# Side-chain replacements in a minibinder against an Aquimarina peptidase C39-like protein

The target is a peptidase C39-like domain-containing protein from Aquimarina.

Target sequence: MGELTSAKKKSTSVLHIIPEEQIGSNNCWAAALSMALQSYGTFKSEKELDQMFEANDQGLDLFTLHPQISTHFSYINSEYRSLISGNDPKLTFSEIKGHIDSSRPILIGTQNYNGFMAHALLITGYKDDNTVLVIDPWVGVLKEITLEELENYWVETIVFDK

Starting minibinder: SKEIAELIKEIPQAYKDLQNALEDIQKEAEELGPDMSGKDAKRLLYKVYMAFRNYAATVLLNIRKIRKVIARLLQ

Co-folded model of the target and the binder:
């Protein structure tokens, strides 16, 4: 029975990104960007990014962040989507797989995730055709969450050049 | 459905939260006065943006959830 049946390859991959726990309570955006920059071989700390973007530890919304990324890192191209812009920013599993397989993480903004009114997470992997791997800067660890569950909080996306 | 009613109910609350946030920002601006620093002005602008962003995000996220429930009910 099983010898002539090809095993179905599971869709699982994770980027080699060192998780970072945010230091400043409003700096999830900076920690998430710091981790995303690792995929470009760029190493900037949360503190360096907060100073560079002149956020003064008060936080920085992803709408304001996005256009300034290429200003500070001219080799990075990114695209921003939000529910406010009229197109649902959440990605399908296939789209997530495409970005991760191209060695690019996905930076997302959430609403009401784990009690945070606004928060940033970094998608760094996928598993089993229904699960995404995220690093939450609040705790600085890689976590699993189903795509269906993540969609309950997902309101913004920054994708990086493939 | 009871789930849809609860999601809709959250929208007026989000609007009230926006109004309260804007009133708090207005009071802070009045306390700082016309001589506020550029740093203070930038901070107040960020607060205004986040107040509107949180409102819009809540409404639109709840609309996404309502659409999901409706799709399930129409199957």
């Amino acid at each position: 029975m099983g010898e002539l049946t090809s095993a179905k390859k599971k869709s699982t991959s994770v980027l080699h990104i060192i998780p970072e726990e945010q230091i400043g309570s409003n700096n999830c955006w900076a920690a998430a960007l710091s981790m995303a920059l690792q995929s470009y071989g760029t190493f900037k700390s949360e503190k360096e990014l907060d100073q560079m973007f002149e956020a003064n530890d008060q936080g920085l919304d992803l709408f304001t962040l996005h256009p300034q990324i290429s200003t500070h890192f001219s080799y990075i191209n990114s695209e921003y989507r939000s529910l406010i812009s009229g197109n649902d920013p959440k990605l399908t599993f296939s789209e997530i797989k495409g970005h991760i397989d191209s060695s690019r993480p996905i930076l997302i903004g959430t609403q009401n995730y784990n009690g945070f009114m606004a928060h940033a997470l970094l998608i760094t992997g996928y598993k089993d055709d229904n699960t995404v791997l995220v690093i939450d800067p609040w705790v600085g660890v890689l976590k699993e969450i189903t795509l269906e569950e993540l969609e309950n909080y997902w309101v913004e996306t920054i994708v990086f050049d493939k | 459905s009871k789930e849809i009613a609860e999601l809709i109910k959250e929208i007026p609350q989000a609007y009230k939260d926006l109004q309260n946030a804007l009133e708090d920002i207005q009071k802070e601006a009045e306390e700082l006065g016309p001589d506020m620093s550029g740093k203070d002005a930038k901070r107040l602008l960020y607060k205004v943006y986040m107040a509107f962003r949180n409102y819009a995000a809540t409404v639109l996220l709840n609309i996404r959830k309502i659409r999901k429930v409706i799709a399930r009910l129409l199957q």

Every structure and binding effect described here is a computed prediction, not a measurement.

## K2D/D24E/A57F/T58E

Binder K2 and D24, on helix 1, make no lasting target contact. On helix 2, A57 rests on target Q111 and V155, and T58 grazes Q111. The mutant ranks about level with the start, which remains the running best. F57 adds target L83, I84 and E156, and E58 hydrogen-bonds to target Q111 and N112, but these extra contacts bring no net predicted gain.

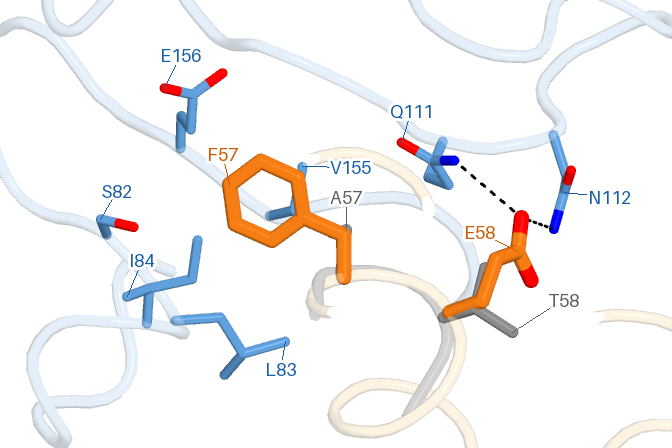
A57F and T58E near target I84, Q111, N112 and V155, with old side chains gray, new ones orange and target residues blue. Dashes in these pictures mark polar contacts in a single prediction; the text goes by what most predictions agree on, which may be fewer bonds.

## R53Y

Binder R53, on helix 2, hydrogen-bonds to target Q111 and forms a salt bridge with E156. Tyrosine brings a large predicted loss. The binder can no longer be placed reliably, probably because a neutral ring cannot replace arginine's long reach to a carboxylate.

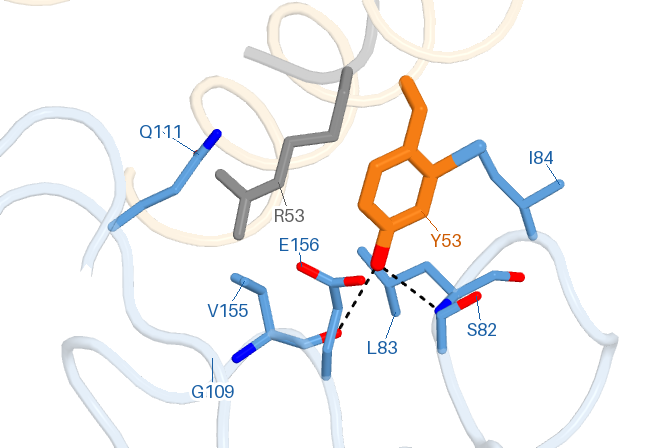
R53Y beside target I84, Q111 and E156.

## K68L

Late in helix 2, binder K68 only brushes target E148 and E151. The leucine mutant ranks far worse, with no dependable binding geometry. Lost attraction to this acidic patch may contribute, though such faint contacts hardly explain the size of the effect.

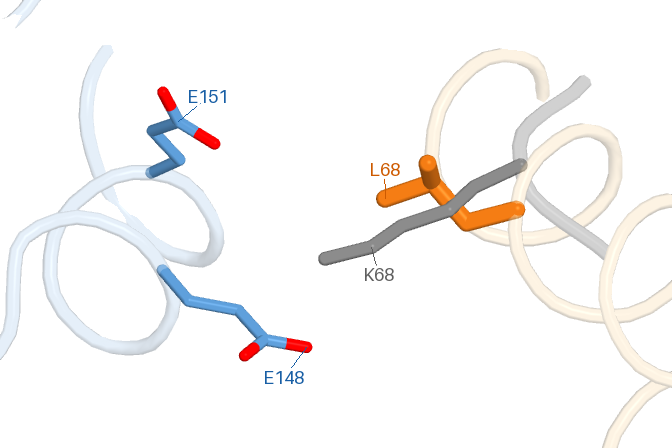
K68L with target E148 and E151.

## L61M/K65A

On helix 2, binder L61 sits against target N152, Y153 and V155, while K65 leans on N152. Replacing both gives a large predicted loss and leaves the docking uncertain. Both replacements disturb the same patch, so their shares cannot be separated here.

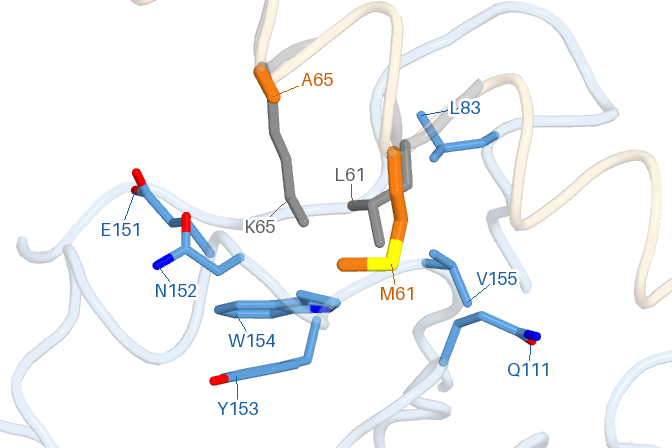
L61M/K65A, overlaid on the earlier design's pose, near target N152, Y153 and V155.

## L61Y

This mutant changes only binder L61, the partner of target N152, Y153 and V155. It ranks far worse. No convincing complex emerges, suggesting that a site suited to a branched aliphatic side chain cannot accommodate a longer, rigid phenol.

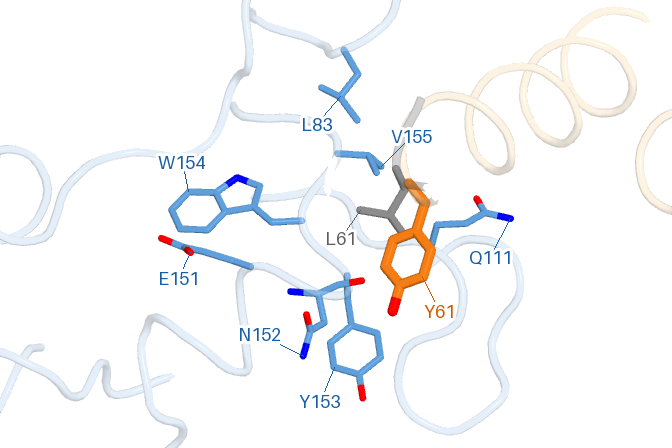
L61Y, overlaid on the earlier design's pose, facing target N152, Y153 and V155.

## Y49F/R64M

Binder Y49 lies against target D61 and F63. Farther along helix 2, R64 pairs with target D88, touches K90 and hydrogen-bonds to the backbone of E151 and W154. The predicted loss is large, and the binder finds no reliable position. Both replacements remove hydrogen-bond donors, and either could be responsible.

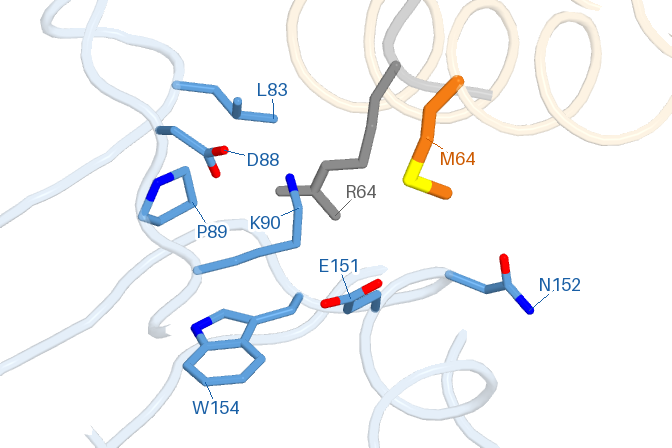
R64M among target D88, K90, E151 and W154.

## A57L/L74A

Binder A57 offers only a methyl group to target Q111 and V155, and L74, near the C-terminus, has no steady partner. The mutant ranks better and becomes the running best. L57 spans target I84 and V155, while binder Y46 and Y49 gain hydrogen bonds to target D61. Better filling of a hydrophobic patch is the likely reason, although L74A is not tested separately.

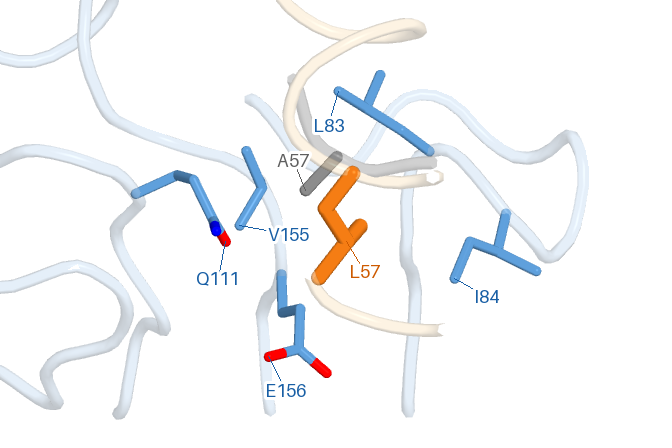
A57L near target I84, Q111 and V155.

## M50K

Binder M50, on helix 2, rests against target D61. Lysine yields a predicted gain and is carried forward. K50 hydrogen-bonds to the backbone of target Q58 and G59, and binder D17 now touches target M117. An amine plausibly suits the carbonyls of this acidic loop better than a thioether does.

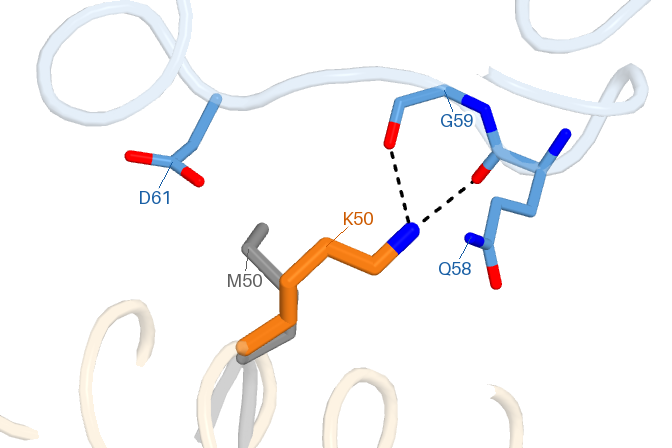
M50K beside target Q58, G59 and D61.

## L61Y/R64W

In the running best, binder L61 contacts target L83, N152, Y153 and V155, and R64 keeps its polar links to target D88, E151 and W154. With aromatics at both positions, the mutant ranks far worse. Its placement is unresolved, perhaps through crowding. L61Y was already damaging alone, so this says little about tryptophan.

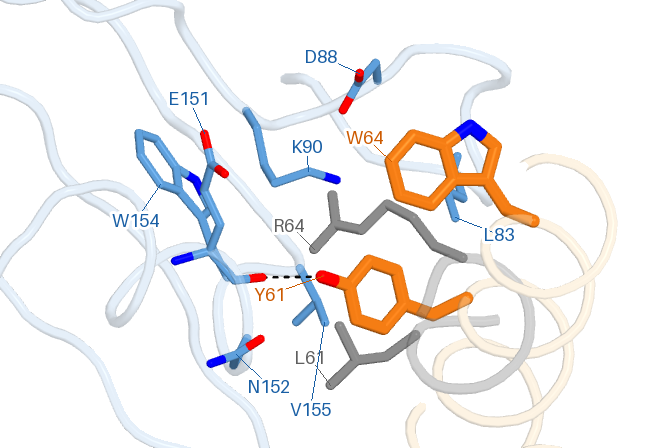
L61Y/R64W near target L83, D88, K90 and V155.

## R43P/L57Q

Binder R43, early in helix 2, skims target Q58, while L57 covers target I84, Q111, V155 and E156. A large predicted loss follows. Q57 keeps those neighbours and hydrogen-bonds to Q111, P43 has no lasting contact, and binder K50 loses its bond to target G59. Proline may distort the helix, and an amide may be costly to bury on the hydrophobic patch.

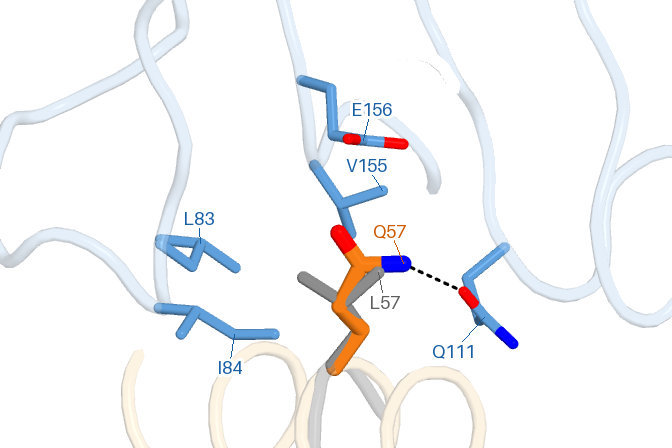
L57Q against target I84, Q111, V155 and E156.

## L60D/L61A

Binder L60 lies on target L83 and I84, next to L61 on target L83, N152, Y153 and V155. This pair of replacements ranks far worse and yields no trustworthy complex. Putting a carboxylate against nonpolar side chains while trimming its neighbour probably dismantles the hydrophobic centre of the interface.

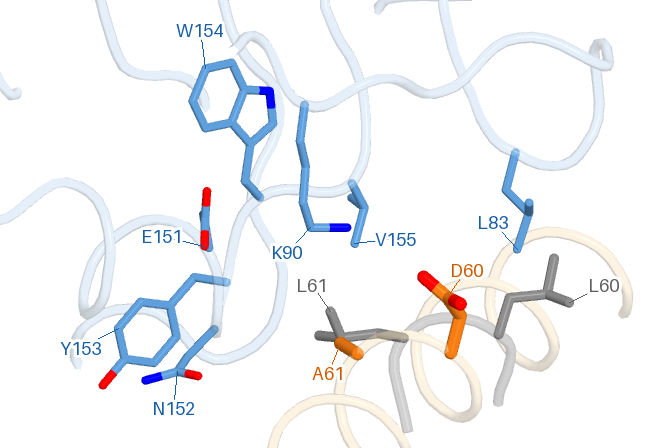
L60D/L61A with target L83, N152, Y153 and V155.

## K9A/R43W/N62I/R64E

Binder K9 and N62 have no steady target partners, and R43 just reaches target Q58. Binder R64 bonds to target D88, E151 and W154, but sits near the positive target K90. The mutant ranks better, and all four replacements enter the running best.

W43 spreads over target A55, N56 and Q58. E64 gives up arginine's bonds for a salt bridge with K90, at the price of lying near the negative D88. The broad indole contact and the new charge pair are plausible contributors, but neither is isolated.

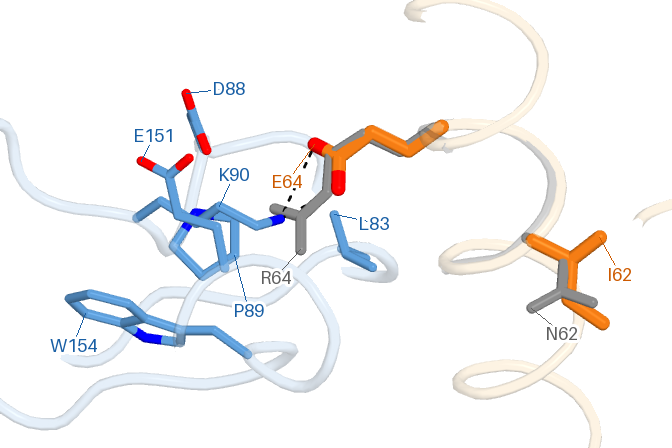
R64E and N62I, with target L83, D88 and K90.

## N54L/K68H

Binder N54, midway along helix 2, hydrogen-bonds to target Q111 and touches M117, and binder K68 now forms a salt bridge with target E151. The result is a predicted loss. L54 contacts target M117 and A118, while H68 holds nothing steadily, and binder Y49 lets go of target D61. The added nonpolar contact apparently fails to repay the lost polar ones.

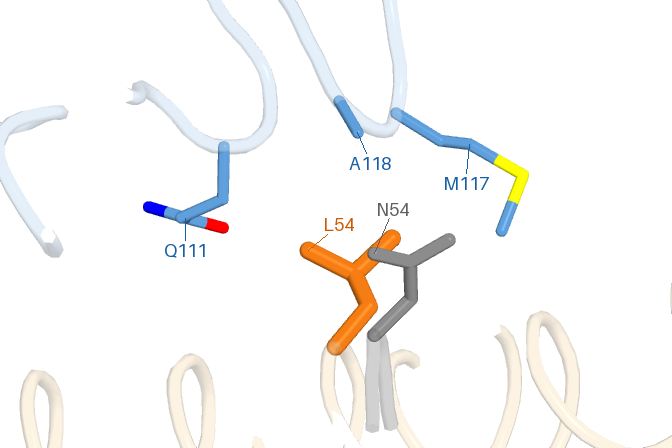
N54L near target Q111, M117 and A118.

## M36P

Binder M36 sits in the loop between the helices, without a persistent target contact. Proline leaves the ranking essentially unchanged and is not kept. P36 also stays clear of the target, and the loop seems to tolerate its restricted backbone.

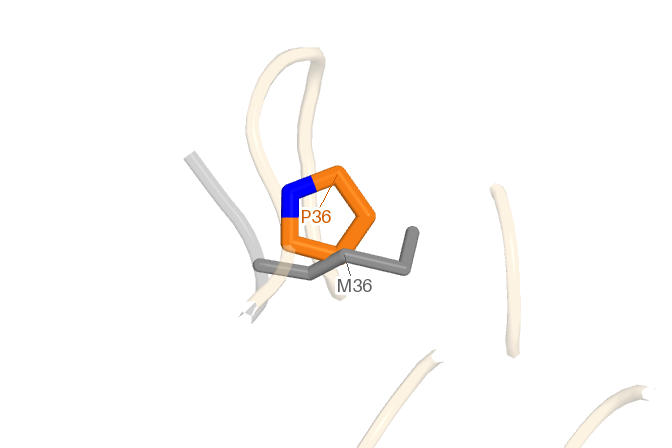
M36P, with no target residue near enough to draw.

## L61M

Binder L61, nestled against target L83, N152, Y153 and V155, now becomes methionine with no accompanying replacement. The mutant ranks worse. M61 retains Y153 and V155 but loses L83 and N152, so leucine's branched shape appears to matter beyond its hydrophobicity.

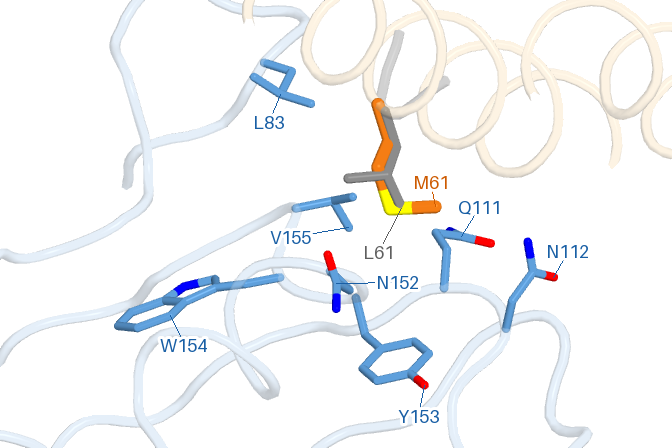
L61M among target L83, N152, Y153 and V155.

## K47S/K50N

On helix 2, binder K47 hydrogen-bonds to target Q58, and K50 to the backbone of target Q58 and G59. Shortening both produces a predicted loss. S47 has no stable partner and N50 merely grazes target D61. These neutral side chains probably lack the reach and charge to hold the loop.

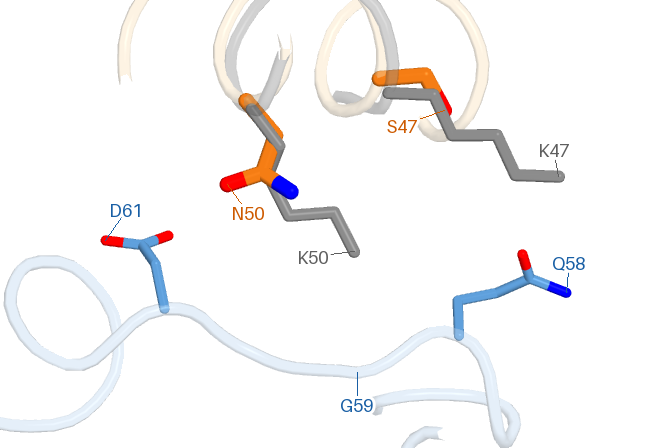
K47S/K50N opposite target Q58, G59 and D61.

## W43R/Y49H/A56L/L57A

Binder W43 covers target A55, N56 and Q58, and Y49 bonds to target D61. Binder A56 and L57 share target I84, with L57 extending to Q111, V155 and E156. This mutant ranks far worse. R43 scarcely meets Q58, H49 shifts to target F63, L56 gains no new partner, and A57 loses I84 and E156. Binder K50 also loses its backbone bonds. Reversing two earlier replacements may explain much of this, though all four could contribute.

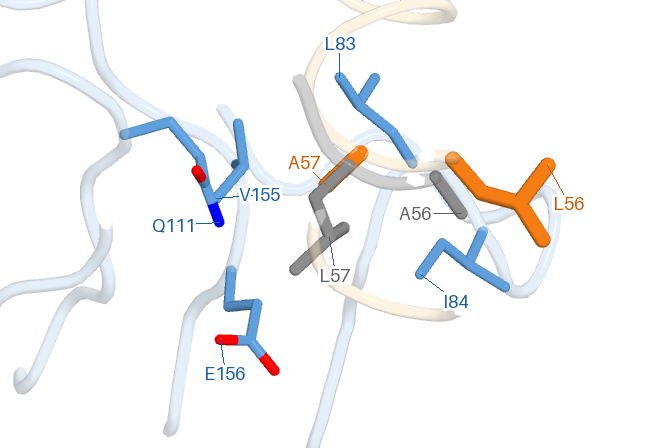
A56L and L57A beside target I84, Q111 and V155.

## Y49S/N54L

Binder Y49 hydrogen-bonds to target D61, while N54 bonds to target Q111 and touches M117. Here the predicted loss is large. S49 falls out of contact, and L54 meets Q111 and M117 without a hydrogen bond. Binder Y46 and R53 find new contacts at target T64, but Y46 loses the D61 side-chain bond and binder K50 its backbone bonds. Y49 may therefore help hold this whole region in register.

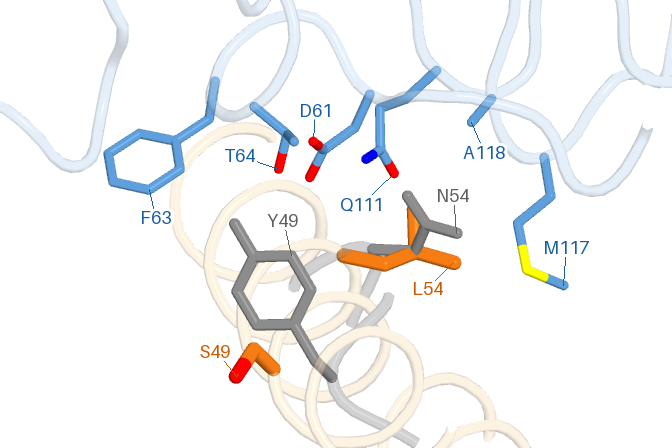
Y49S/N54L with target D61, F63, Q111 and M117.

## The final design and the target's preferences

The best design overall is the K9A/R43W/N62I/R64E mutant, which also inherits A57L/L74A and M50K. It ranks far better than the start, and its interface is predicted with confidence.

Final sequence: SKEIAELIAEIPQAYKDLQNALEDIQKEAEELGPDMSGKDAKWLLYKVYKAFRNYALTVLLIIEKIRKVIARLAQ

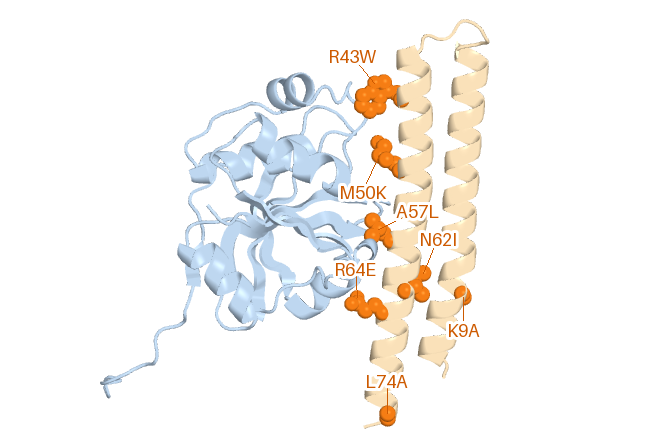
The final complex, with the target pale blue, the binder pale orange and side chains that differ from the start as orange spheres.

The predictions favor a binder helix with a leucine-rich centre and polar flanks. Binder L57, L60 and L61 cover target L83, I84, Y153 and V155. The evidence is cleanest at position 61, where both methionine and tyrosine rank below leucine.

Along the target loop from A55 to D61, the favored arrangement has binder W43 as a broad surface, K47 and K50 as long cationic donors, and Y46 and Y49 bonding to target D61. Binder R53 pairs with target D61 and E156, N54 bonds to target Q111, and K68 pairs with target E151. Binder position 64, near target D88 and K90, accommodates either charge in the models.

The predictions argue against tyrosine at binder position 53 and leucine at 68. With less certainty, because these replacements come in combinations, they also disfavor polar or small residues in the leucine cluster, shorter side chains at 47, 49 and 50, leucine at 54, and proline within helix 2.